A glycine in an exposed loop is the landmark of this site on a Tsukamurella thiol-disulfide isomerase, with three aromatic side chains of the starting nanobody gathered around it. All structures and outcomes here are computational predictions, untested by experiment.

Target sequence: MAVITLLTREGCGMCARAHDELTALRAEVPFDYEQVDVDAPGNTELRGEYGDMLPVVLLDGSTHSYWEVDVRRLRADLAT

Starting nanobody, numbered sequentially along the chain: EVQLVESGGGLVQAGGSLRLSCVASGISSLSYVMAWYRQPPGNERDWVATILGDRTFYADSVKGRFTVSRDNAKNTLYLQMNSLEPEDTATYYCWDTAREIWGQGTLVTVSS

The predicted pose of the binder on its target:
């Protein structure tokens, strides 16, 4: 089963919208879903790499989109 | 209660190898993104390695010597440490990025 990781930060409006979109998509297409707060104590490498581009969507560890969820492309990629 | 437990630490001669394990209990699986840190005596915790599925990333000081891996069937994260140097002496911790929990640590001592 594919794994979607949402890199996020508290107080980020675009991150909240991305979470809502992924939650809605998950009702249509099954995937494992995790959220990672880049500001958590052990996430400093992730914050350095991605912190200026949030939200970041990773599909099985690979960057799928920055600043948004590309819902149409993600749905297509999950179908294969 | 959720716990991460590291093991495999010990005393080893410079040039030697160790494999560390990190096992989760109280949860069904490790997060997809996991990391290793180490804390040398009297110093702060330093990032060592991160695994995101089949992609891996390493601090410059350990590249080519350390390999992070995981076995999802065993719910276990590994750190293979080769060509150990005295400067690798530290308590090693695993970190679950999504659950935001540290392991208890395992001490590695590398003697010259």

That glycine is the target's G42, met by the binder's Y37, W95 and W102. Each candidate makes substitutions in the baseline, the best binder so far, and is compared with it.

Suppose someone swaps in R55->G + A98->V, where R55 in CDR2 hydrogen-bonds to the target's G61 backbone and A98 in CDR3 rests against its E34. Would that be an upgrade for binding?

No, a large predicted downgrade. G55 makes no lasting contact, while V98 still meets E34. The lost bond or the added bulk could be responsible.

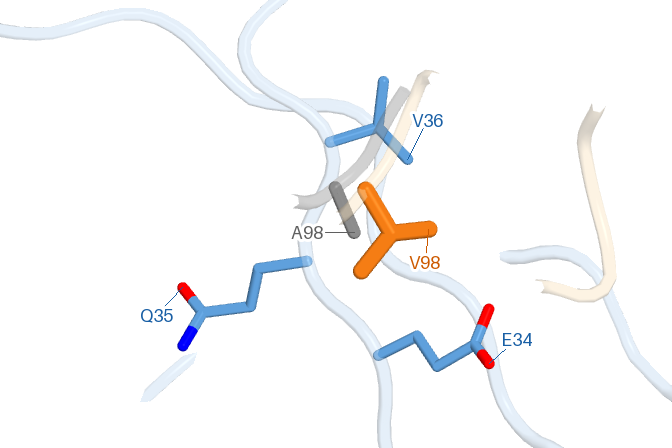
A98->V beside target E34, Q35 and V36, with the old side chain gray, the new one orange and target residues blue. The close-ups each come from a single predicted structure, whose polar contacts are dashed; a bond that most other predictions lack is treated as absent in the text.

After W95->S, replacing a CDR3 tryptophan that lies against and hydrogen-bonds to the target's G42 and N43, how well does this binder bind?

Far less well, by prediction. S95 has no stable contact and the binder shifts, gaining a bond from S31 to target E34 but losing bonds from Y32, Y37 and R55. The large ring probably anchors it on the loop.

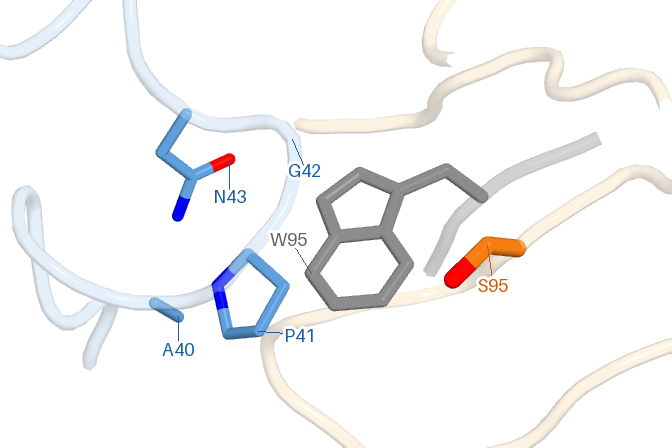
W95->S beside target A40, P41, G42 and N43.

How is the thermodynamic favourability of binding affected by A98->R, at the CDR3 alanine touching target E34?

It is predicted to go down, although R98 forms a salt bridge with E34. An exposed charge pair may not repay the cost of fitting in a long, flexible side chain.

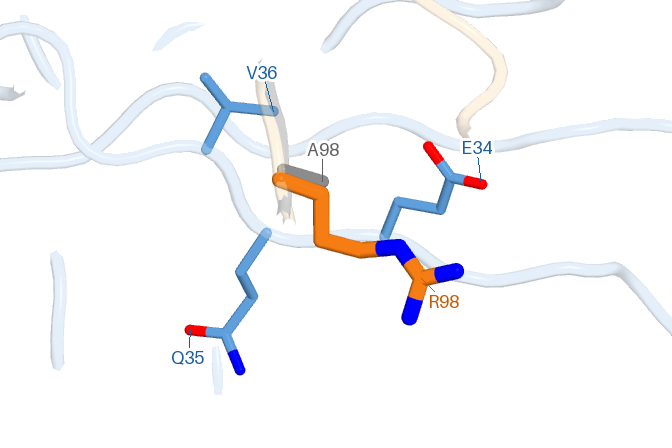
A98->R beside target E34, Q35 and V36.

Should T97->K be considered a gain-of-binding variant, given that this CDR3 threonine nestles against target V36, N43 and L46 and bonds to N43 through its backbone?

No, it loses much predicted binding and can no longer be placed reliably. Lysine is probably too long and too charged for this partly hydrophobic spot.

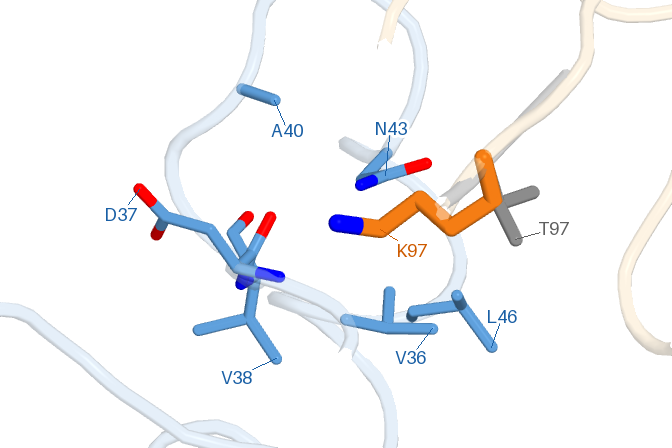
T97->K laid onto the baseline's pose, near target V36, N43 and L46.

Would E100->W outcompete the baseline, whose CDR3 glutamate touches target A40 and lies near the like charge of target D37?

No, it is expected to lose badly. Removing a repulsion sounds helpful, yet no dependable binding arrangement emerges. Tryptophan may be too bulky, though there are no contacts to confirm this.

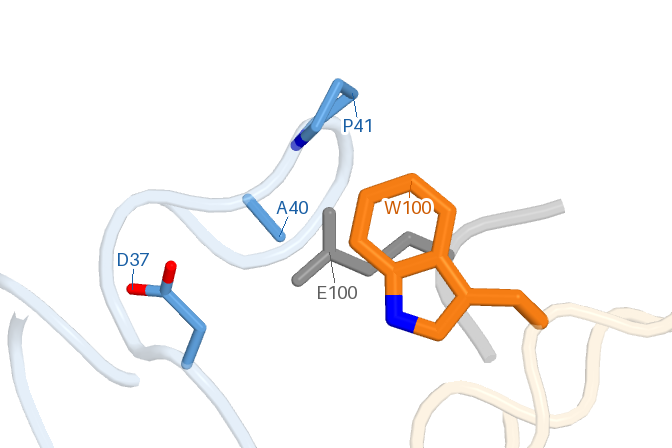
E100->W beside target D37, A40 and P41.

Suppose someone swaps in L52->G, at a CDR2 leucine that only grazes target L58 and G61. Would that be an upgrade?

No, a predicted downgrade. G52 skims only G61, and the binder's R55 loses its bond to that residue. Even a lightly touching leucine may help position CDR2.

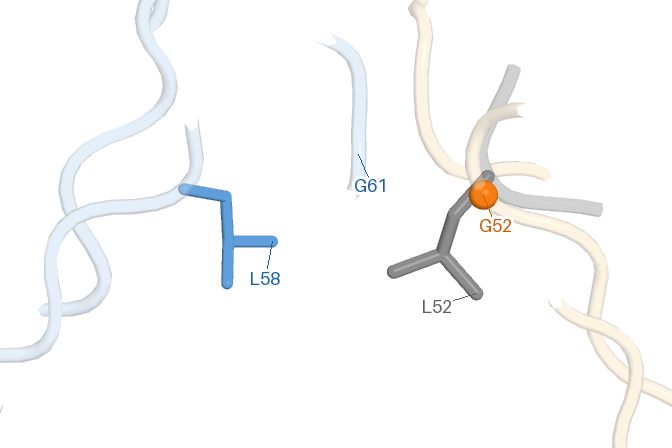
L52->G beside target L58 and G61.

In CDR1, S31 brushes target E34, while Y32 lies against target V3 and D60 and hydrogen-bonds with E34 and D60. After S31->G + Y32->L, how well does the binder bind?

Much less well, the prediction suggests, and its placement becomes uncertain. Losing the tyrosine's contacts or loosening the loop with glycine could each contribute.

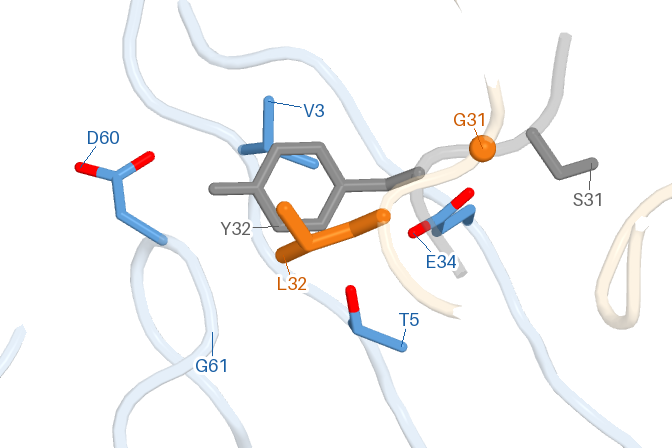
S31->G + Y32->L near target V3, E34 and D60.

How does A98->L, replacing the methyl group that meets target E34, affect the favourability of binding?

Computed favourability drops sharply, with no well-defined complex. Together with the arginine result, this suggests that position 98 has little room for a larger side chain.

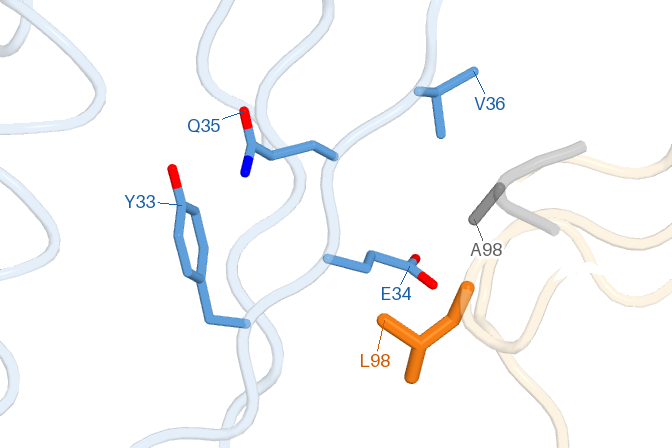
A98->L beside target Y33, E34, Q35 and V36.

Does R55->S, which shortens the CDR2 side chain bonded to the target's G61 backbone, count as a gain-of-binding variant?

No, it is predicted to lose binding. S55 keeps no steady hold on the target, and a new contact between binder Y32 and G61 does not compensate. Serine probably lacks the reach.

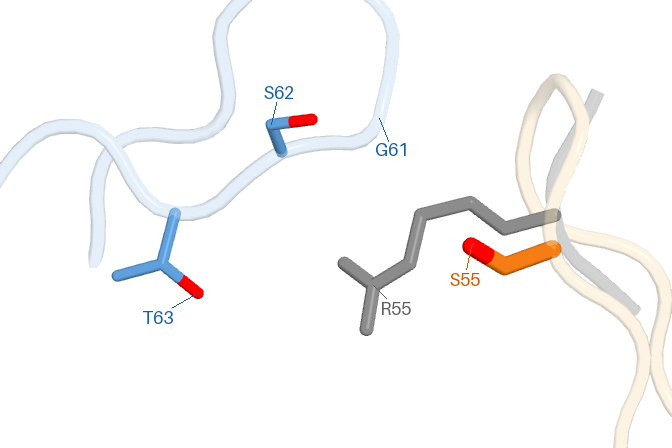
R55->S beside target G61, S62 and T63.

Would S31->F + T50->S outcompete the baseline, in which S31 of CDR1 and T50 of CDR2 lightly touch target E34 and E45, respectively?

No, it is expected to lose by a wide margin, with no convincing placement on the target. Such faint original contacts do not explain the loss, and neither substitution can be singled out.

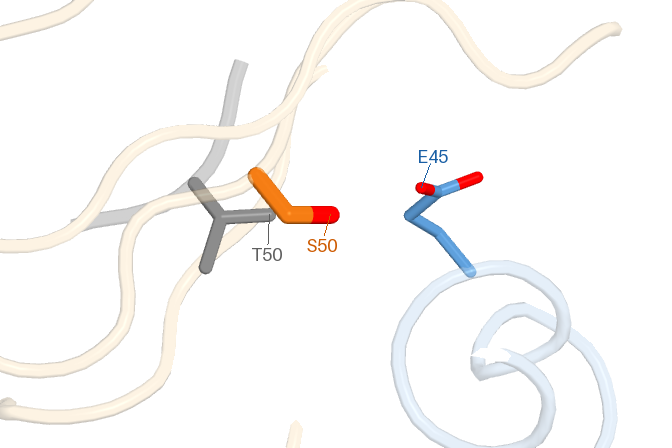
T50->S beside target E45.

Suppose someone swaps in F57->L, at a CDR2 position with no lasting target contact. Would that be an upgrade?

Yes, a predicted upgrade, and this candidate becomes the baseline. L57 makes no lasting contact either, but the binder's R55 trades its bond to target G61 for a salt bridge with E49 and a hydrogen bond to Y50. The smaller neighbour may free the arginine to turn toward these target residues.

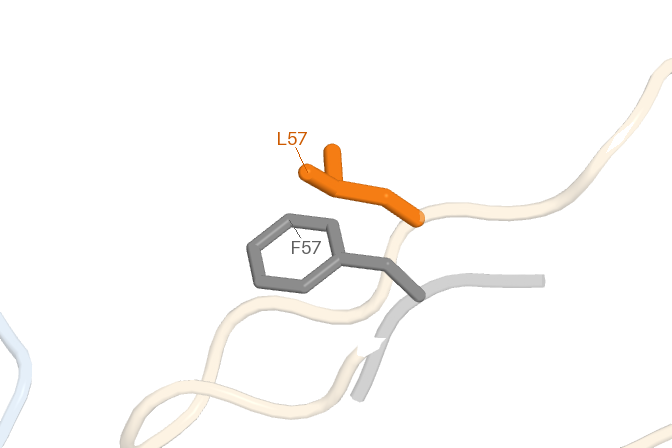
F57->L, with no target residue close enough to draw.

After Y32->G + G53->N, replacing the CDR1 ring that rests on target V3 and D60 and a CDR2 glycine that skims D60, how well does the binder bind?

About as well as before, by prediction, so the baseline stays. G32 retains only the backbone bond to target E34, while N53 hydrogen-bonds with target D60, G61 and S62. Gains in CDR2 may offset losses in CDR1.

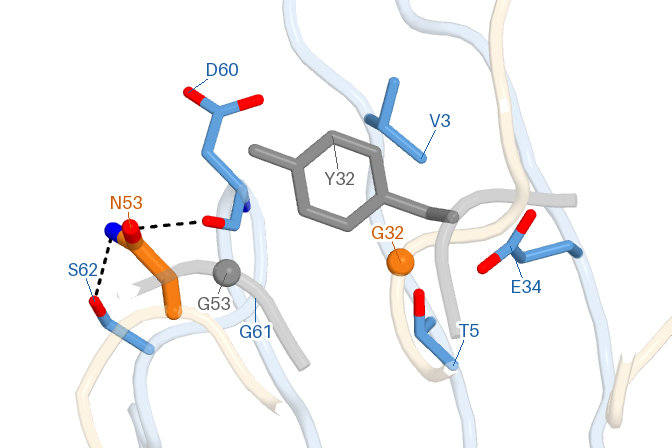
Y32->G + G53->N near target V3, E34, D60, G61 and S62.

V33 in CDR1 loosely borders target T5, E34 and L46, and R55 now engages target E49 and Y50. How is the favourability of binding affected by V33->A + R55->A?

It falls steeply in the prediction. A33 merely brushes E34, and A55 loses both arginine interactions. The missing salt bridge is a plausible cause, but trimming the valine may matter too.

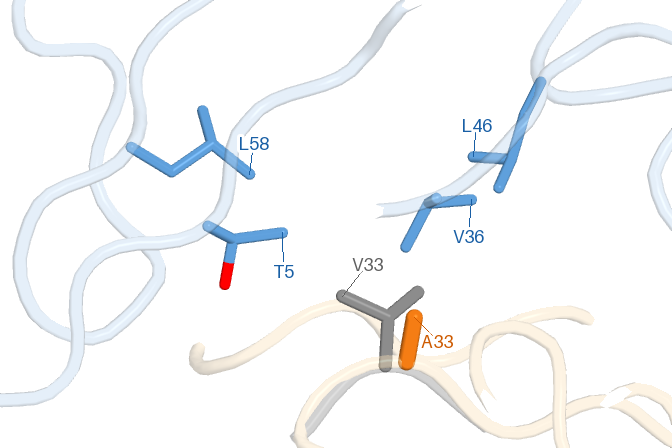
V33->A beside target T5, V36, L46 and L58.

Should G53->A + T97->S be considered a gain-of-binding variant, when G53 hardly reaches target D60 and T97 sits against target V36, N43 and L46?

Yes, it gains predicted binding, and both substitutions join the baseline. A53 meets target G61 and forms a backbone-to-backbone hydrogen bond with it. S97 gives up L46 but keeps V36 and adds a second bond to N43. Nearby, binder T50 and L52 settle against target L46 and L58. The fit seems closer, though the credit cannot be divided.

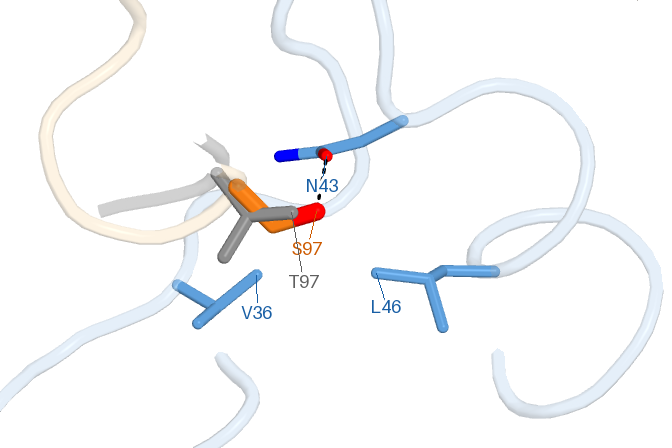
T97->S beside target V36, N43 and L46.

Would S31->N + W95->L outcompete the baseline, where S31 grazes target E34 and W95 hydrogen-bonds to target G42 and N43?

No, it is expected to fall far behind. N31 remains marginal, while L95 touches G42 but makes neither bond, and binder Y32 and R55 each lose a bond too. As with serine at 95, the missing indole ring is the likely cause, although it is not isolated here.

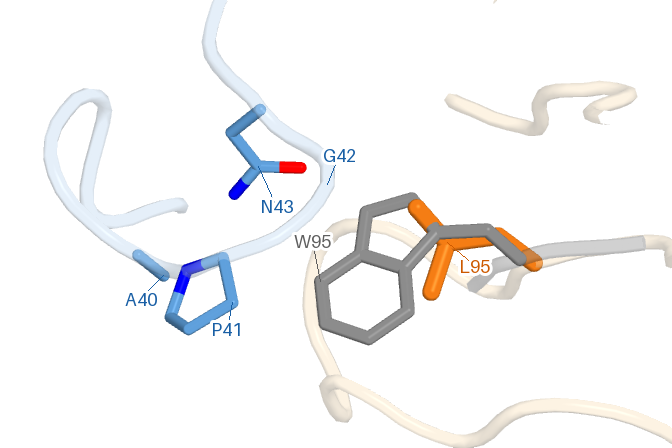
W95->L beside target A40, P41, G42 and N43.

Suppose someone swaps in L52->E, now that this CDR2 leucine leans on target Y50 and L58. Would that be an upgrade?

No, a modelled downgrade. E52 lies near the target's negative E49, and binder A53 loses its hold on target G61. As with glycine here, lost hydrophobic contact probably matters, this time with repulsion added.

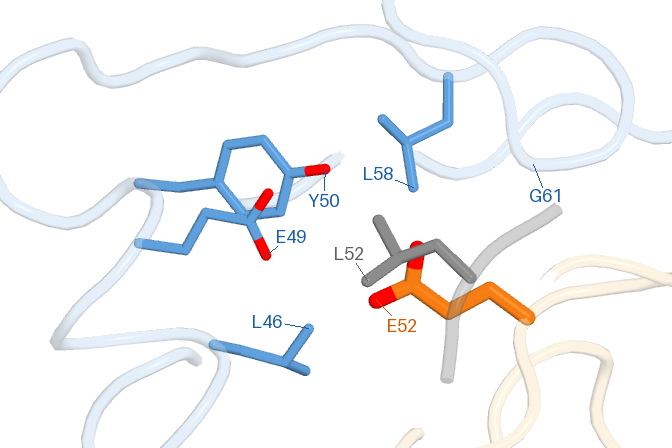
L52->E near target E49, Y50 and L58.

After V33->T, at the CDR1 valine that now rests against target L46, how well does the binder bind?

Better than before, by prediction, and the substitution is kept. T33 contacts target V36 and makes two hydrogen bonds to E34, one through its backbone. Binder Y32 moves from target D60 and G61 toward D32 and E34. Threonine probably suits this strand because it adds a hydroxyl while keeping valine's shape.

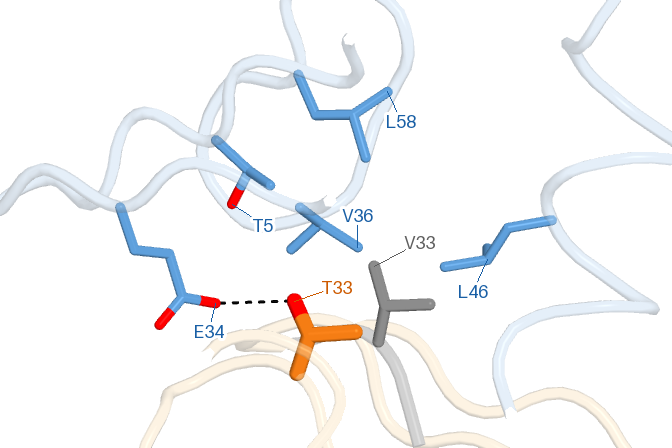
V33->T near target E34, V36 and L46.

The best design overall carries V33->T + G53->A + F57->L + T97->S and is predicted to bind far better than the starting nanobody.

Final sequence: EVQLVESGGGLVQAGGSLRLSCVASGISSLSYTMAWYRQPPGNERDWVATILADRTLYADSVKGRFTVSRDNAKNTLYLQMNSLEPEDTATYYCWDSAREIWGQGTLVTVSS

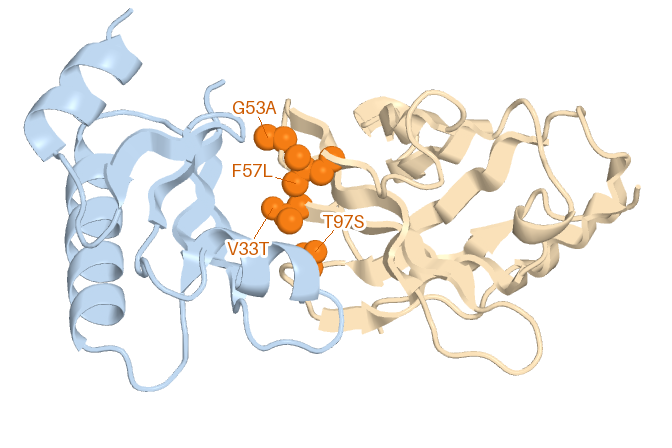
The whole final complex, with the target pale blue, the binder pale orange and side chains that differ from the start as orange spheres.

The predictions favour a binder that surrounds the target's G42 loop with aromatic residues: W95, which both covers the loop and hydrogen-bonds to it, flanked by Y37 and W102. They favour small hydroxyl side chains where the target offers polar partners, with T33 facing E34 and S97 facing N43, although S97 is only tested together with A53. Y32 covers the target's strands near V3 and E34, but its loss is tolerated when paired with N53. In CDR2, the preferred combination is a hydrophobic L52 against target L46 and L58, a compact A53, a long R55 that reaches target Y50, and leucine over phenylalanine at 57.

The predictions disfavour shrinking W95 or R55, putting glycine or a negative charge at 52, and crowding CDR3 with lysine at 97, larger residues at 98 or tryptophan at 100, even when the change adds a salt bridge or removes a repulsion.